The target is the ribosomal protein S18 alanine acetyltransferase from Euryarchaeota, or possibly one domain of it: MQERGLRIRKMALADITAVQGIERNSFPDPWARETLEEAITTFSDTVFIAELEGTICGYIICGVEDTGEERYGHICSLAVSPDMRNRGIGKTLVRRAEQAAMIQKATAMQLEVRVSNTSAIQFYTKLGYEPVFQICGYYADTEDAIVMMRWFRF

The starting design is an 87-residue minibinder: QRFPVIIKYLGPILPDWLRLVLLIIENQIARLRRAYPDRDLDGIEIVLNYQEEPADDPDEVNLKEIVVLFDSQEDADDFFAVWIKWR

The predicted pose of the binder on its target:
Amino acid sequence: MQERGLRIRKMALADITAVQGIERNSFPDPWARETLEEAITTFSDTVFIAELEGTICGYIICGVEDTGEERYGHICSLAVSPDMRNRGIGKTLVRRAEQAAMIQKATAMQLEVRVSNTSAIQFYTKLGYEPVFQICGYYADTEDAIVMMRWFRF
Amino acid sequence: QRFPVIIKYLGPILPDWLRLVLLIIENQIARLRRAYPDRDLDGIEIVLNYQEEPADDPDEVNLKEIVVLFDSQEDADDFFAVWIKWR
């Protein structure tokens, strides 16, 4: 169920300053402006922001990868302003990115999370994502990643 | 000397899932080759190691791990660098 007054729209370059604010409050290693600009220009159809009553309160950055044999979606970043969490905004963003990826013929969605990030693991598990594999030493501080996936079942 | 990246499976897997995972890994190797077109990356090898015991479900593959083998630690480190990291 979408929060009343919540709008999901494509992220534009003009949104980057607000997105950086959310990133700084959400991650110890926020992306640079240039990285966000590249994401928007590269993945324009699968990158969204959430607005609640005109205020940007969340975003998702997703790409669709084409291996030549299959396409899959890749959630690269998802965040919701700390004061706006637990209102279904993150779920709404993920479902919108999944829809956009499916339109581009993706058969699955993938993401990586730190093994220590139990809240993110629980969040994606409730959305039907499963842990599939663990990549040893994936992060710069040598923490492992859990790769979680959801099959779209075409 | 070979330098491994170890990818542990978190349980038995359906063949269709394994195929997609291998395609994802191959895509990341392709990203590495595109990022360093002058580097000799022809020796990268993917090895599948299976559990000795068969899966309880005959429709599943009891995979232990996937190992990606590189010719240098630099190549293994750069493999992670070109993989878009989630935060």

The site spans several target strands and nearby loops and helices. The binder's first strand pairs with the target's backbone around Gln134 and Cys136, its first helix lies across target Tyr72, Met149 and Trp151, and its second helix and tail reach target Tyr138 and Trp31. All structures and outcomes here are computed predictions, so real binding may differ. Each round makes substitutions in the binder and is compared with the baseline, the best design so far.

What happens with leucine in place of Ile7, alanine in place of Lys8, arginine in place of Tyr9 and tyrosine in place of Ile24?

The variant is predicted to bind more weakly, so the start remains the baseline. In the first helix, Tyr24 adds contact with target Val147. Along the first strand, however, Ala8 no longer rests against target Cys136, and Arg9 trades packing on target Phe133 for hydrogen bonds to the target's backbone. Binder Leu10 also loses its backbone bond to target Val132. A loosened strand may be the cause, though no substitution is isolated.

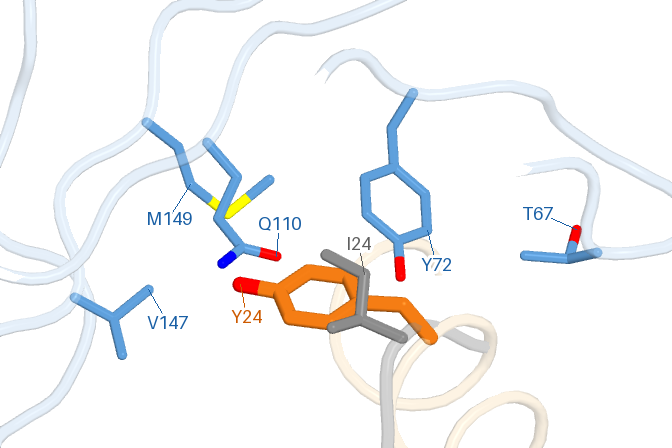
Tyrosine (orange) in place of Ile24 (gray), with target residues including Tyr72, Val147 and Met149 in blue. These views use one predicted model apiece and draw its polar contacts as dashes; the text counts only contacts that most of the models share.

How does histidine in place of Asn27 fare in the first helix?

Predicted binding is essentially unchanged, and Asn27 stays. The asparagine hydrogen bonds to target Glu65 and Tyr72. Histidine keeps the bond to Glu65 and lays its ring against Tyr72, apparently an even exchange.

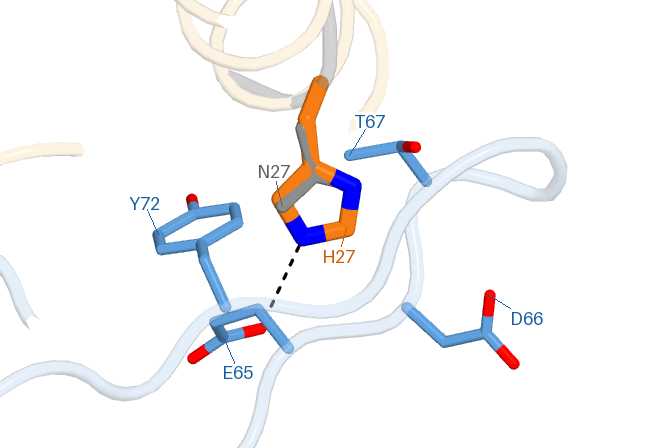
Histidine in place of Asn27, beside target Glu65, Thr67 and Tyr72.

What about tryptophan in place of Leu10, phenylalanine in place of Trp17, arginine in place of Ile84 and methionine in place of Arg87?

This design is predicted to bind more tightly, and all four substitutions enter the baseline. In the second helix, Ile84 only grazes the target, whereas the longer Arg84 lies along target Tyr138, Tyr139 and Ala140 and hydrogen bonds to the Tyr138 backbone. At the tail, Met87 gives up a salt bridge to target Glu23 but meets target Glu112 and Tyr139. Phe17 keeps target Trp151 and exchanges Met149 for Val132, while Trp10 makes little contact in this pose. The added packing around target Tyr139 plausibly helps, but the credit belongs to the set.

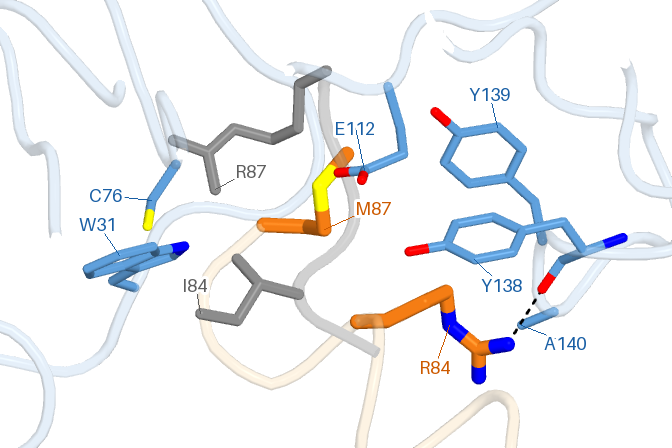
Methionine in place of Arg87 and arginine in place of Ile84, with the old binder laid onto the new pose, near target Trp31, Tyr138 and Tyr139.

What does valine in place of Ile6 do in the first strand?

It leaves predicted binding about the same, and the baseline keeps Ile6. Both residues touch target Cys136 and pair with its backbone, and both have the branched shape that suits a strand.

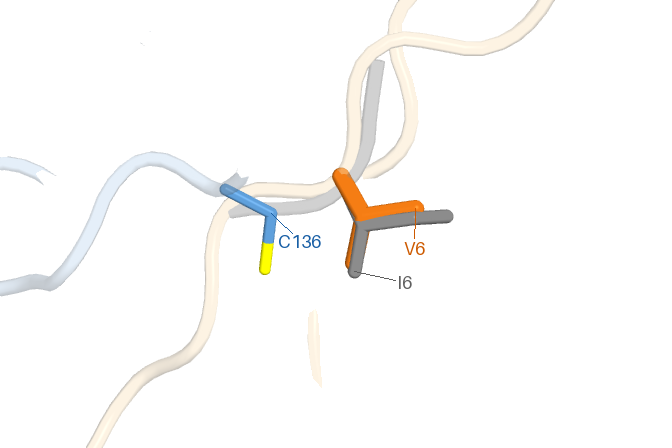
Valine in place of Ile6, next to target Cys136.

How does the first helix take arginine in place of Phe17?

Predicted binding is improved, and Arg17 is carried forward. Phenylalanine offers only nonpolar contact, with target Val132 and Trp151. Arginine still lies against Trp151, adds a salt bridge to target Glu130, and both touches target Phe154 and hydrogen bonds to its backbone. Binder Leu20 also gains contact with target Tyr72. A long side chain with a positive tip seems well matched to aromatic rings bordered by an acid.

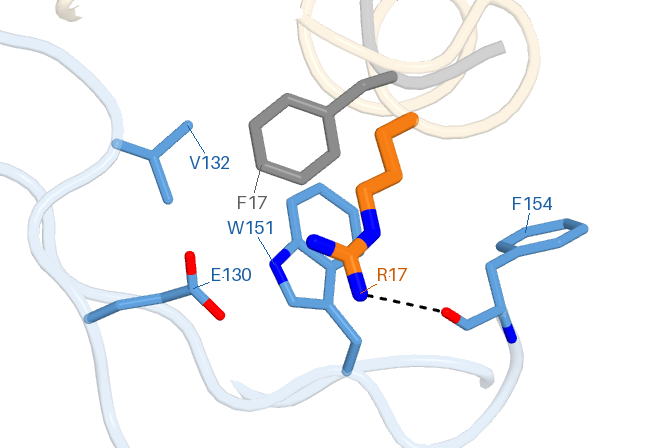
Arginine in place of Phe17, among target Glu130, Val132, Trp151 and Phe154.

And valine in place of Leu23, further along that helix?

The variant is predicted to bind about equally well, so Leu23 stays. The shorter valine keeps contact with target Thr67 and Glu70 but falls short of Glu69, suggesting that this last contact adds little.

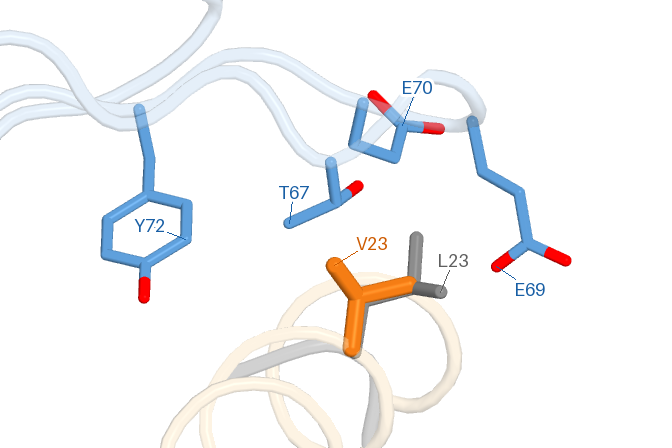
Valine in place of Leu23, near target Thr67, Glu69 and Glu70.

What follows from leucine in place of Val21, tyrosine in place of Trp83, lysine in place of Trp86 and valine in place of Met87?

Predicted binding is reduced, and none is kept. In the baseline, the tail's Trp86 spreads across target Trp31, Thr35, Glu38, Ala39, Phe43 and Cys76. Lys86 instead forms a salt bridge with target Glu112, leaving Val87 to cover part of that patch. Tyr83 hydrogen bonds to target Gln110 rather than Glu112, and Leu21 extends to target Met149 and Trp151. The new contacts may not repay the loss of two large rings, though the individual effects cannot be separated here.

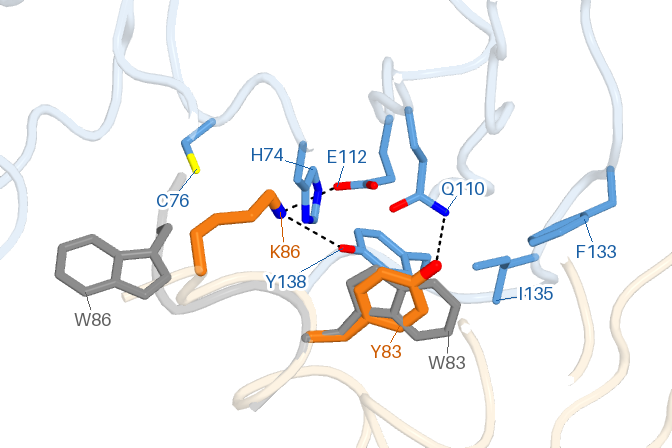
Lysine in place of Trp86 and tyrosine in place of Trp83, with target His74, Gln110, Glu112 and Tyr138.

What comes of valine in place of Ile6, leucine in place of Trp10, histidine in place of Arg17 and leucine in place of Phe80?

Together they leave predicted binding about level, and the baseline stands. His17 stays against target Trp151 and Phe154 without the salt bridge to Glu130, and Leu80 retains only target Tyr138. Leu10 covers less surface than tryptophan but makes a backbone hydrogen bond to target Val132, and binder Trp83 gains one to target Tyr138. Gains and losses may cancel.

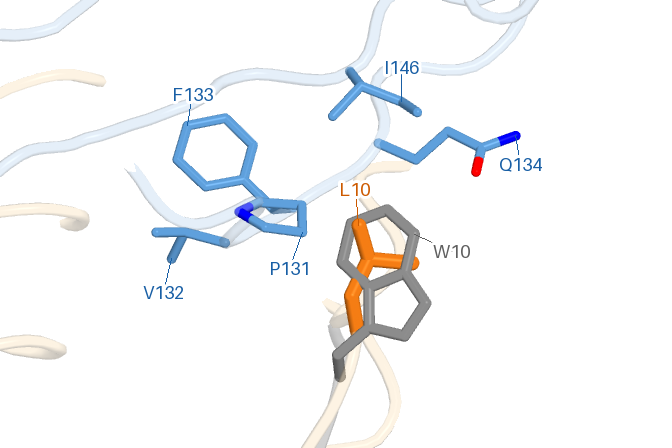
Leucine in place of Trp10, with target Pro131, Val132, Phe133, Gln134 and Ile146.

What is the effect of phenylalanine in place of Trp86?

The design is predicted to bind much as before, and Trp86 is retained. The smaller ring still meets target Trp31, Thr35 and Glu38, though not Ala39, Phe43 or Cys76. Binder Lys85 loses its salt bridge to target Glu38, and binder Met87 loses contacts too. An aromatic ring over part of this patch appears to suffice.

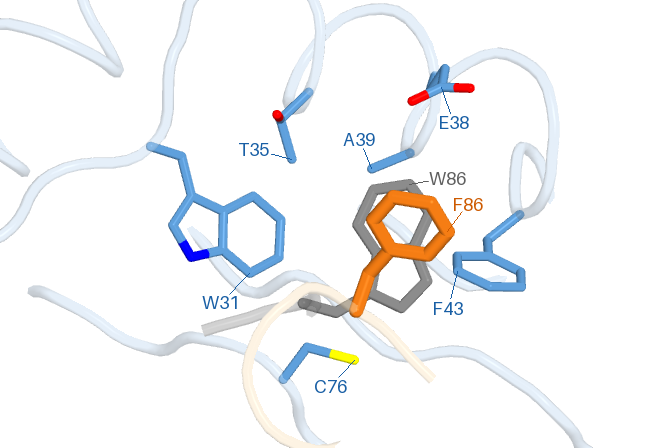
Phenylalanine in place of Trp86, with target Trp31, Thr35, Glu38 and Phe43.

How does threonine in place of Leu23 compare?

Predicted binding is effectively unchanged, as is the baseline. Like valine, threonine touches target Thr67 and Glu70 and misses Glu69. These polar surroundings may explain why a hydroxyl group is tolerated.

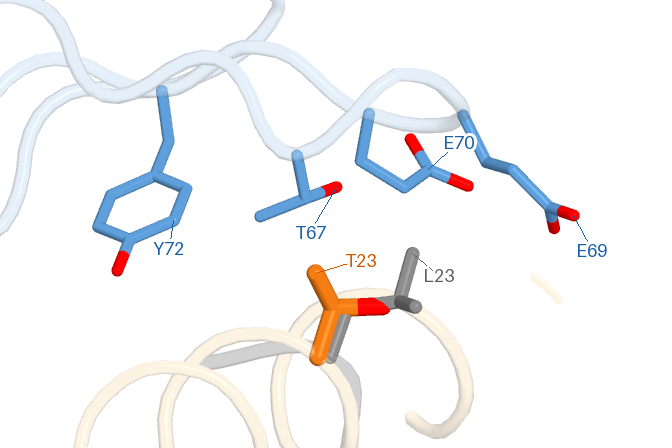
Threonine in place of Leu23, near target Thr67, Glu69 and Glu70.

What about isoleucine in place of Asp16, early in the first helix?

There is no clear change in predicted binding, so Asp16 remains. Either side chain rests against target Phe154. Binder Arg19 loses its salt bridge to target Glu70, with no evident net cost.

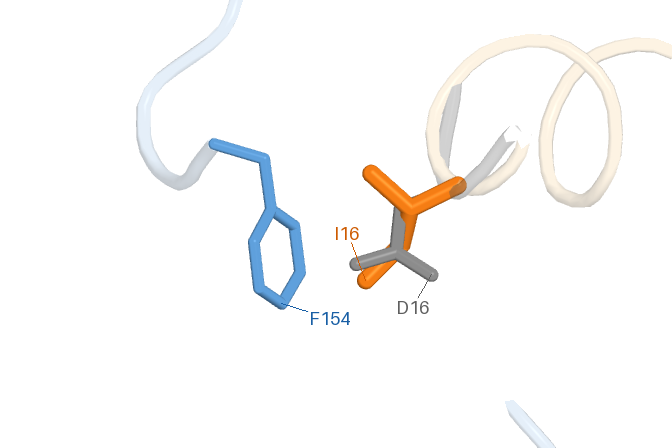
Isoleucine in place of Asp16, beside target Phe154.

How does the first strand respond to phenylalanine in place of Ile7?

Predicted binding holds steady, and Ile7 stays. The ring meets the same target residues, Phe133 and Ile135, so isoleucine probably already supplies the nonpolar contact this spot can use.

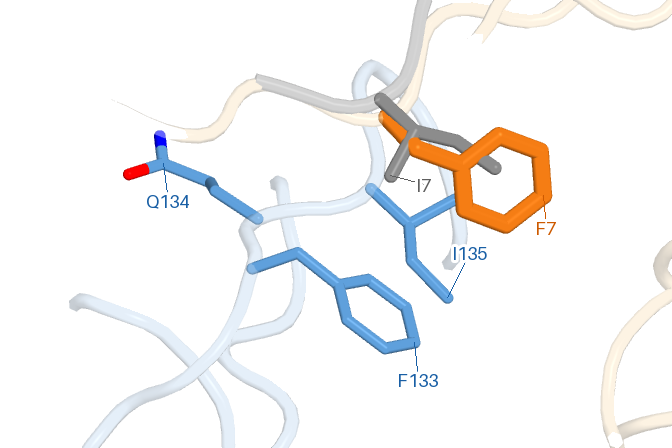
Phenylalanine in place of Ile7, with target Phe133, Gln134 and Ile135.

What happens with lysine in place of Ile7, glutamate in place of Lys8, glycine in place of Arg19 and isoleucine in place of Leu20?

This variant is predicted to bind far worse and is set aside. Lys7 leaves the nonpolar target pair Phe133 and Ile135, and the strand's backbone bonds to target Gln134 and Cys136 disappear. Gly19 cannot form the salt bridge to target Glu70, while Ile20 shifts from target Tyr72 and Met149 toward Phe154. Disrupted strand pairing is a likely contributor, and glycine may also destabilize the helix, but no single substitution can be blamed.

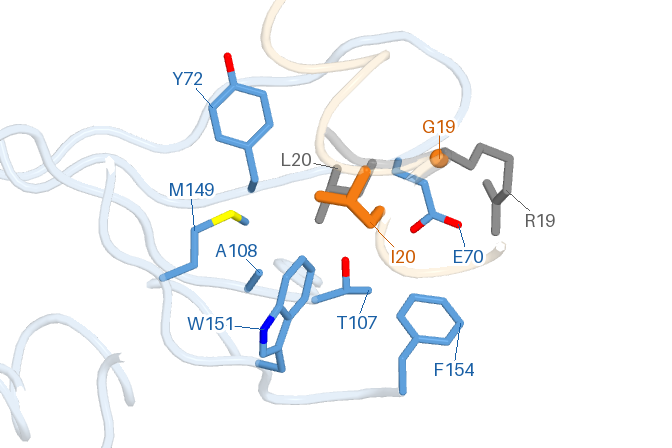
Isoleucine in place of Leu20 and glycine in place of Arg19, with target Glu70, Tyr72, Met149, Trp151 and Phe154.

What does lysine in place of Val21 do in the first helix?

Predicted binding is greatly reduced, so Val21 stays. Valine sits against target Phe133. Lysine touches both that ring and target Val132, but probably pays heavily for bringing a charge into nonpolar surroundings. Binder Arg17 also loses its bonds to target Glu130 and the Phe154 backbone, and binder Arg19 its salt bridge to target Glu70.

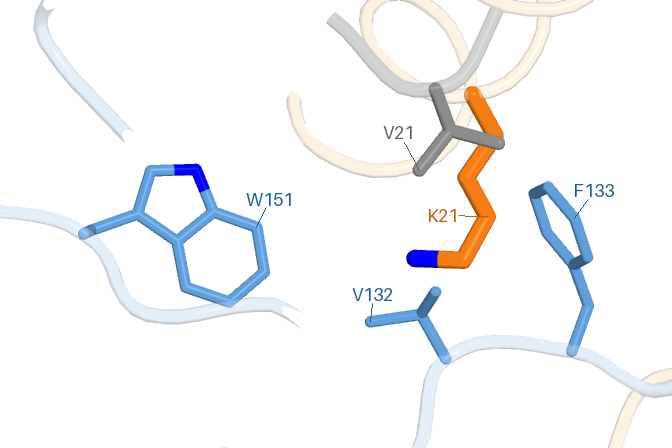
Lysine in place of Val21, near target Val132, Phe133 and Trp151.

How does tyrosine in place of Trp83 fare on its own?

The design is predicted to bind more weakly, and the baseline keeps Trp83. Tyrosine remains against target Ile135 and Tyr138 but loses the hydrogen bond to target Glu112 and the contact with Phe133. Binder Arg84 also slips off target Ala140. Tryptophan seems better shaped to combine broad packing with that bond, which is also missing from the earlier variant carrying Tyr83.

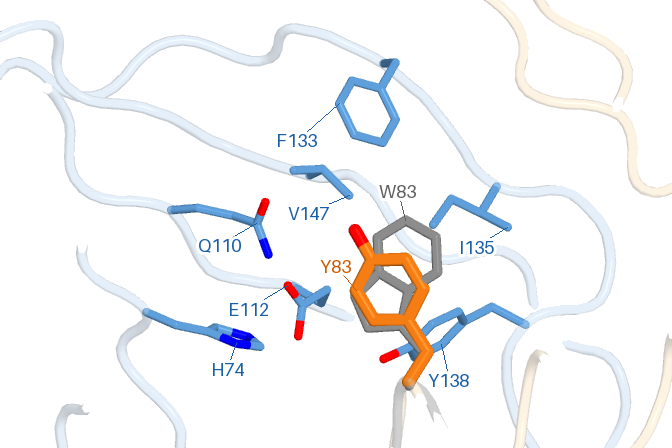
Tyrosine in place of Trp83, with target Glu112, Phe133, Ile135 and Tyr138.

What is the result of methionine in place of Tyr9 in the first strand?

It is predicted to bind better and becomes the baseline. Tyrosine lies against target Val132 and Phe133, which methionine only brushes, so its own contacts do not explain the gain. Next door, binder Trp10 gains a backbone hydrogen bond to target Val132 while losing contact with Phe133. Removing the bulky ring may let the backbones pair more closely.

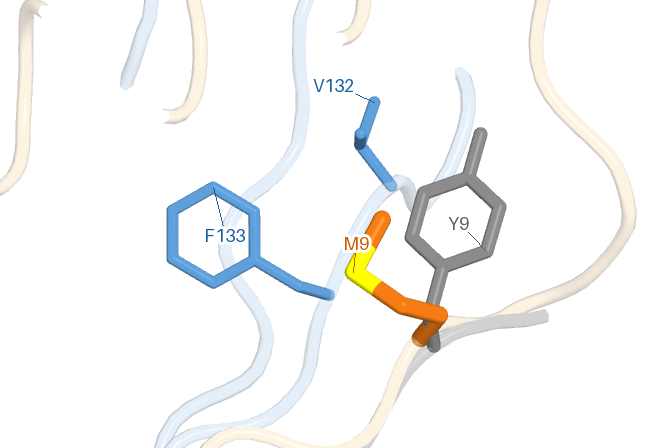
Methionine in place of Tyr9, beside target Val132 and Phe133.

The best design overall carries Met9, Trp10, Arg17, Arg84 and Met87, and is predicted to bind far more tightly than the start: QRFPVIIKMWGPILPDRLRLVLLIIENQIARLRRAYPDRDLDGIEIVLNYQEEPADDPDEVNLKEIVVLFDSQEDADDFFAVWRKWM

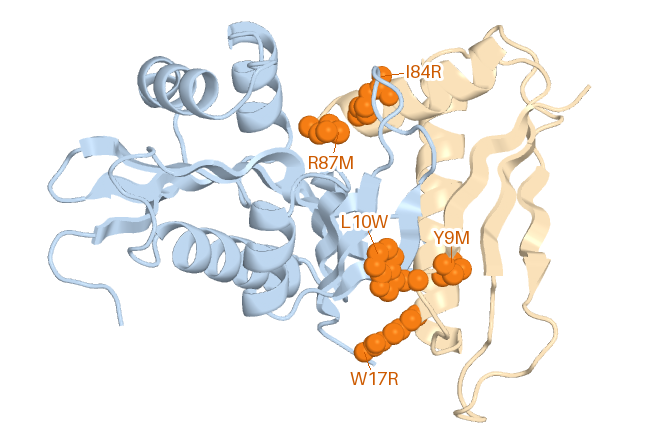
The whole final complex, with the target in pale blue, the binder in pale orange and side chains that differ from the start as orange spheres.

What, then, does this target want from a binder?

The predictions favor a strand and adjoining loop whose backbone pairs with target Cys136, Gln134 and Val132 through binder positions 6, 8 and 10. A nonpolar side chain suits position 7, and methionine does better than tyrosine at 9.

In the binder's first helix, they favor valine at 21 against target Phe133, and arginine over phenylalanine at 17, where it reaches target Glu130 and Phe154. Binder Leu20 and Ile24 cover the surface around target Tyr72, while positions 16, 23 and 27 tolerate the alternatives tried. Toward the binder's tail, the favored arrangement has tryptophan at 83 bonded to target Glu112 and an aromatic ring at 86 by target Trp31. Binder Arg84 and Met87 lie along target Tyr138 and Tyr139, though their benefit is seen only as part of a group.

For predicted binding, the things to avoid are lysine at 21, tyrosine at 83, and combinations that break the strand's backbone pairing.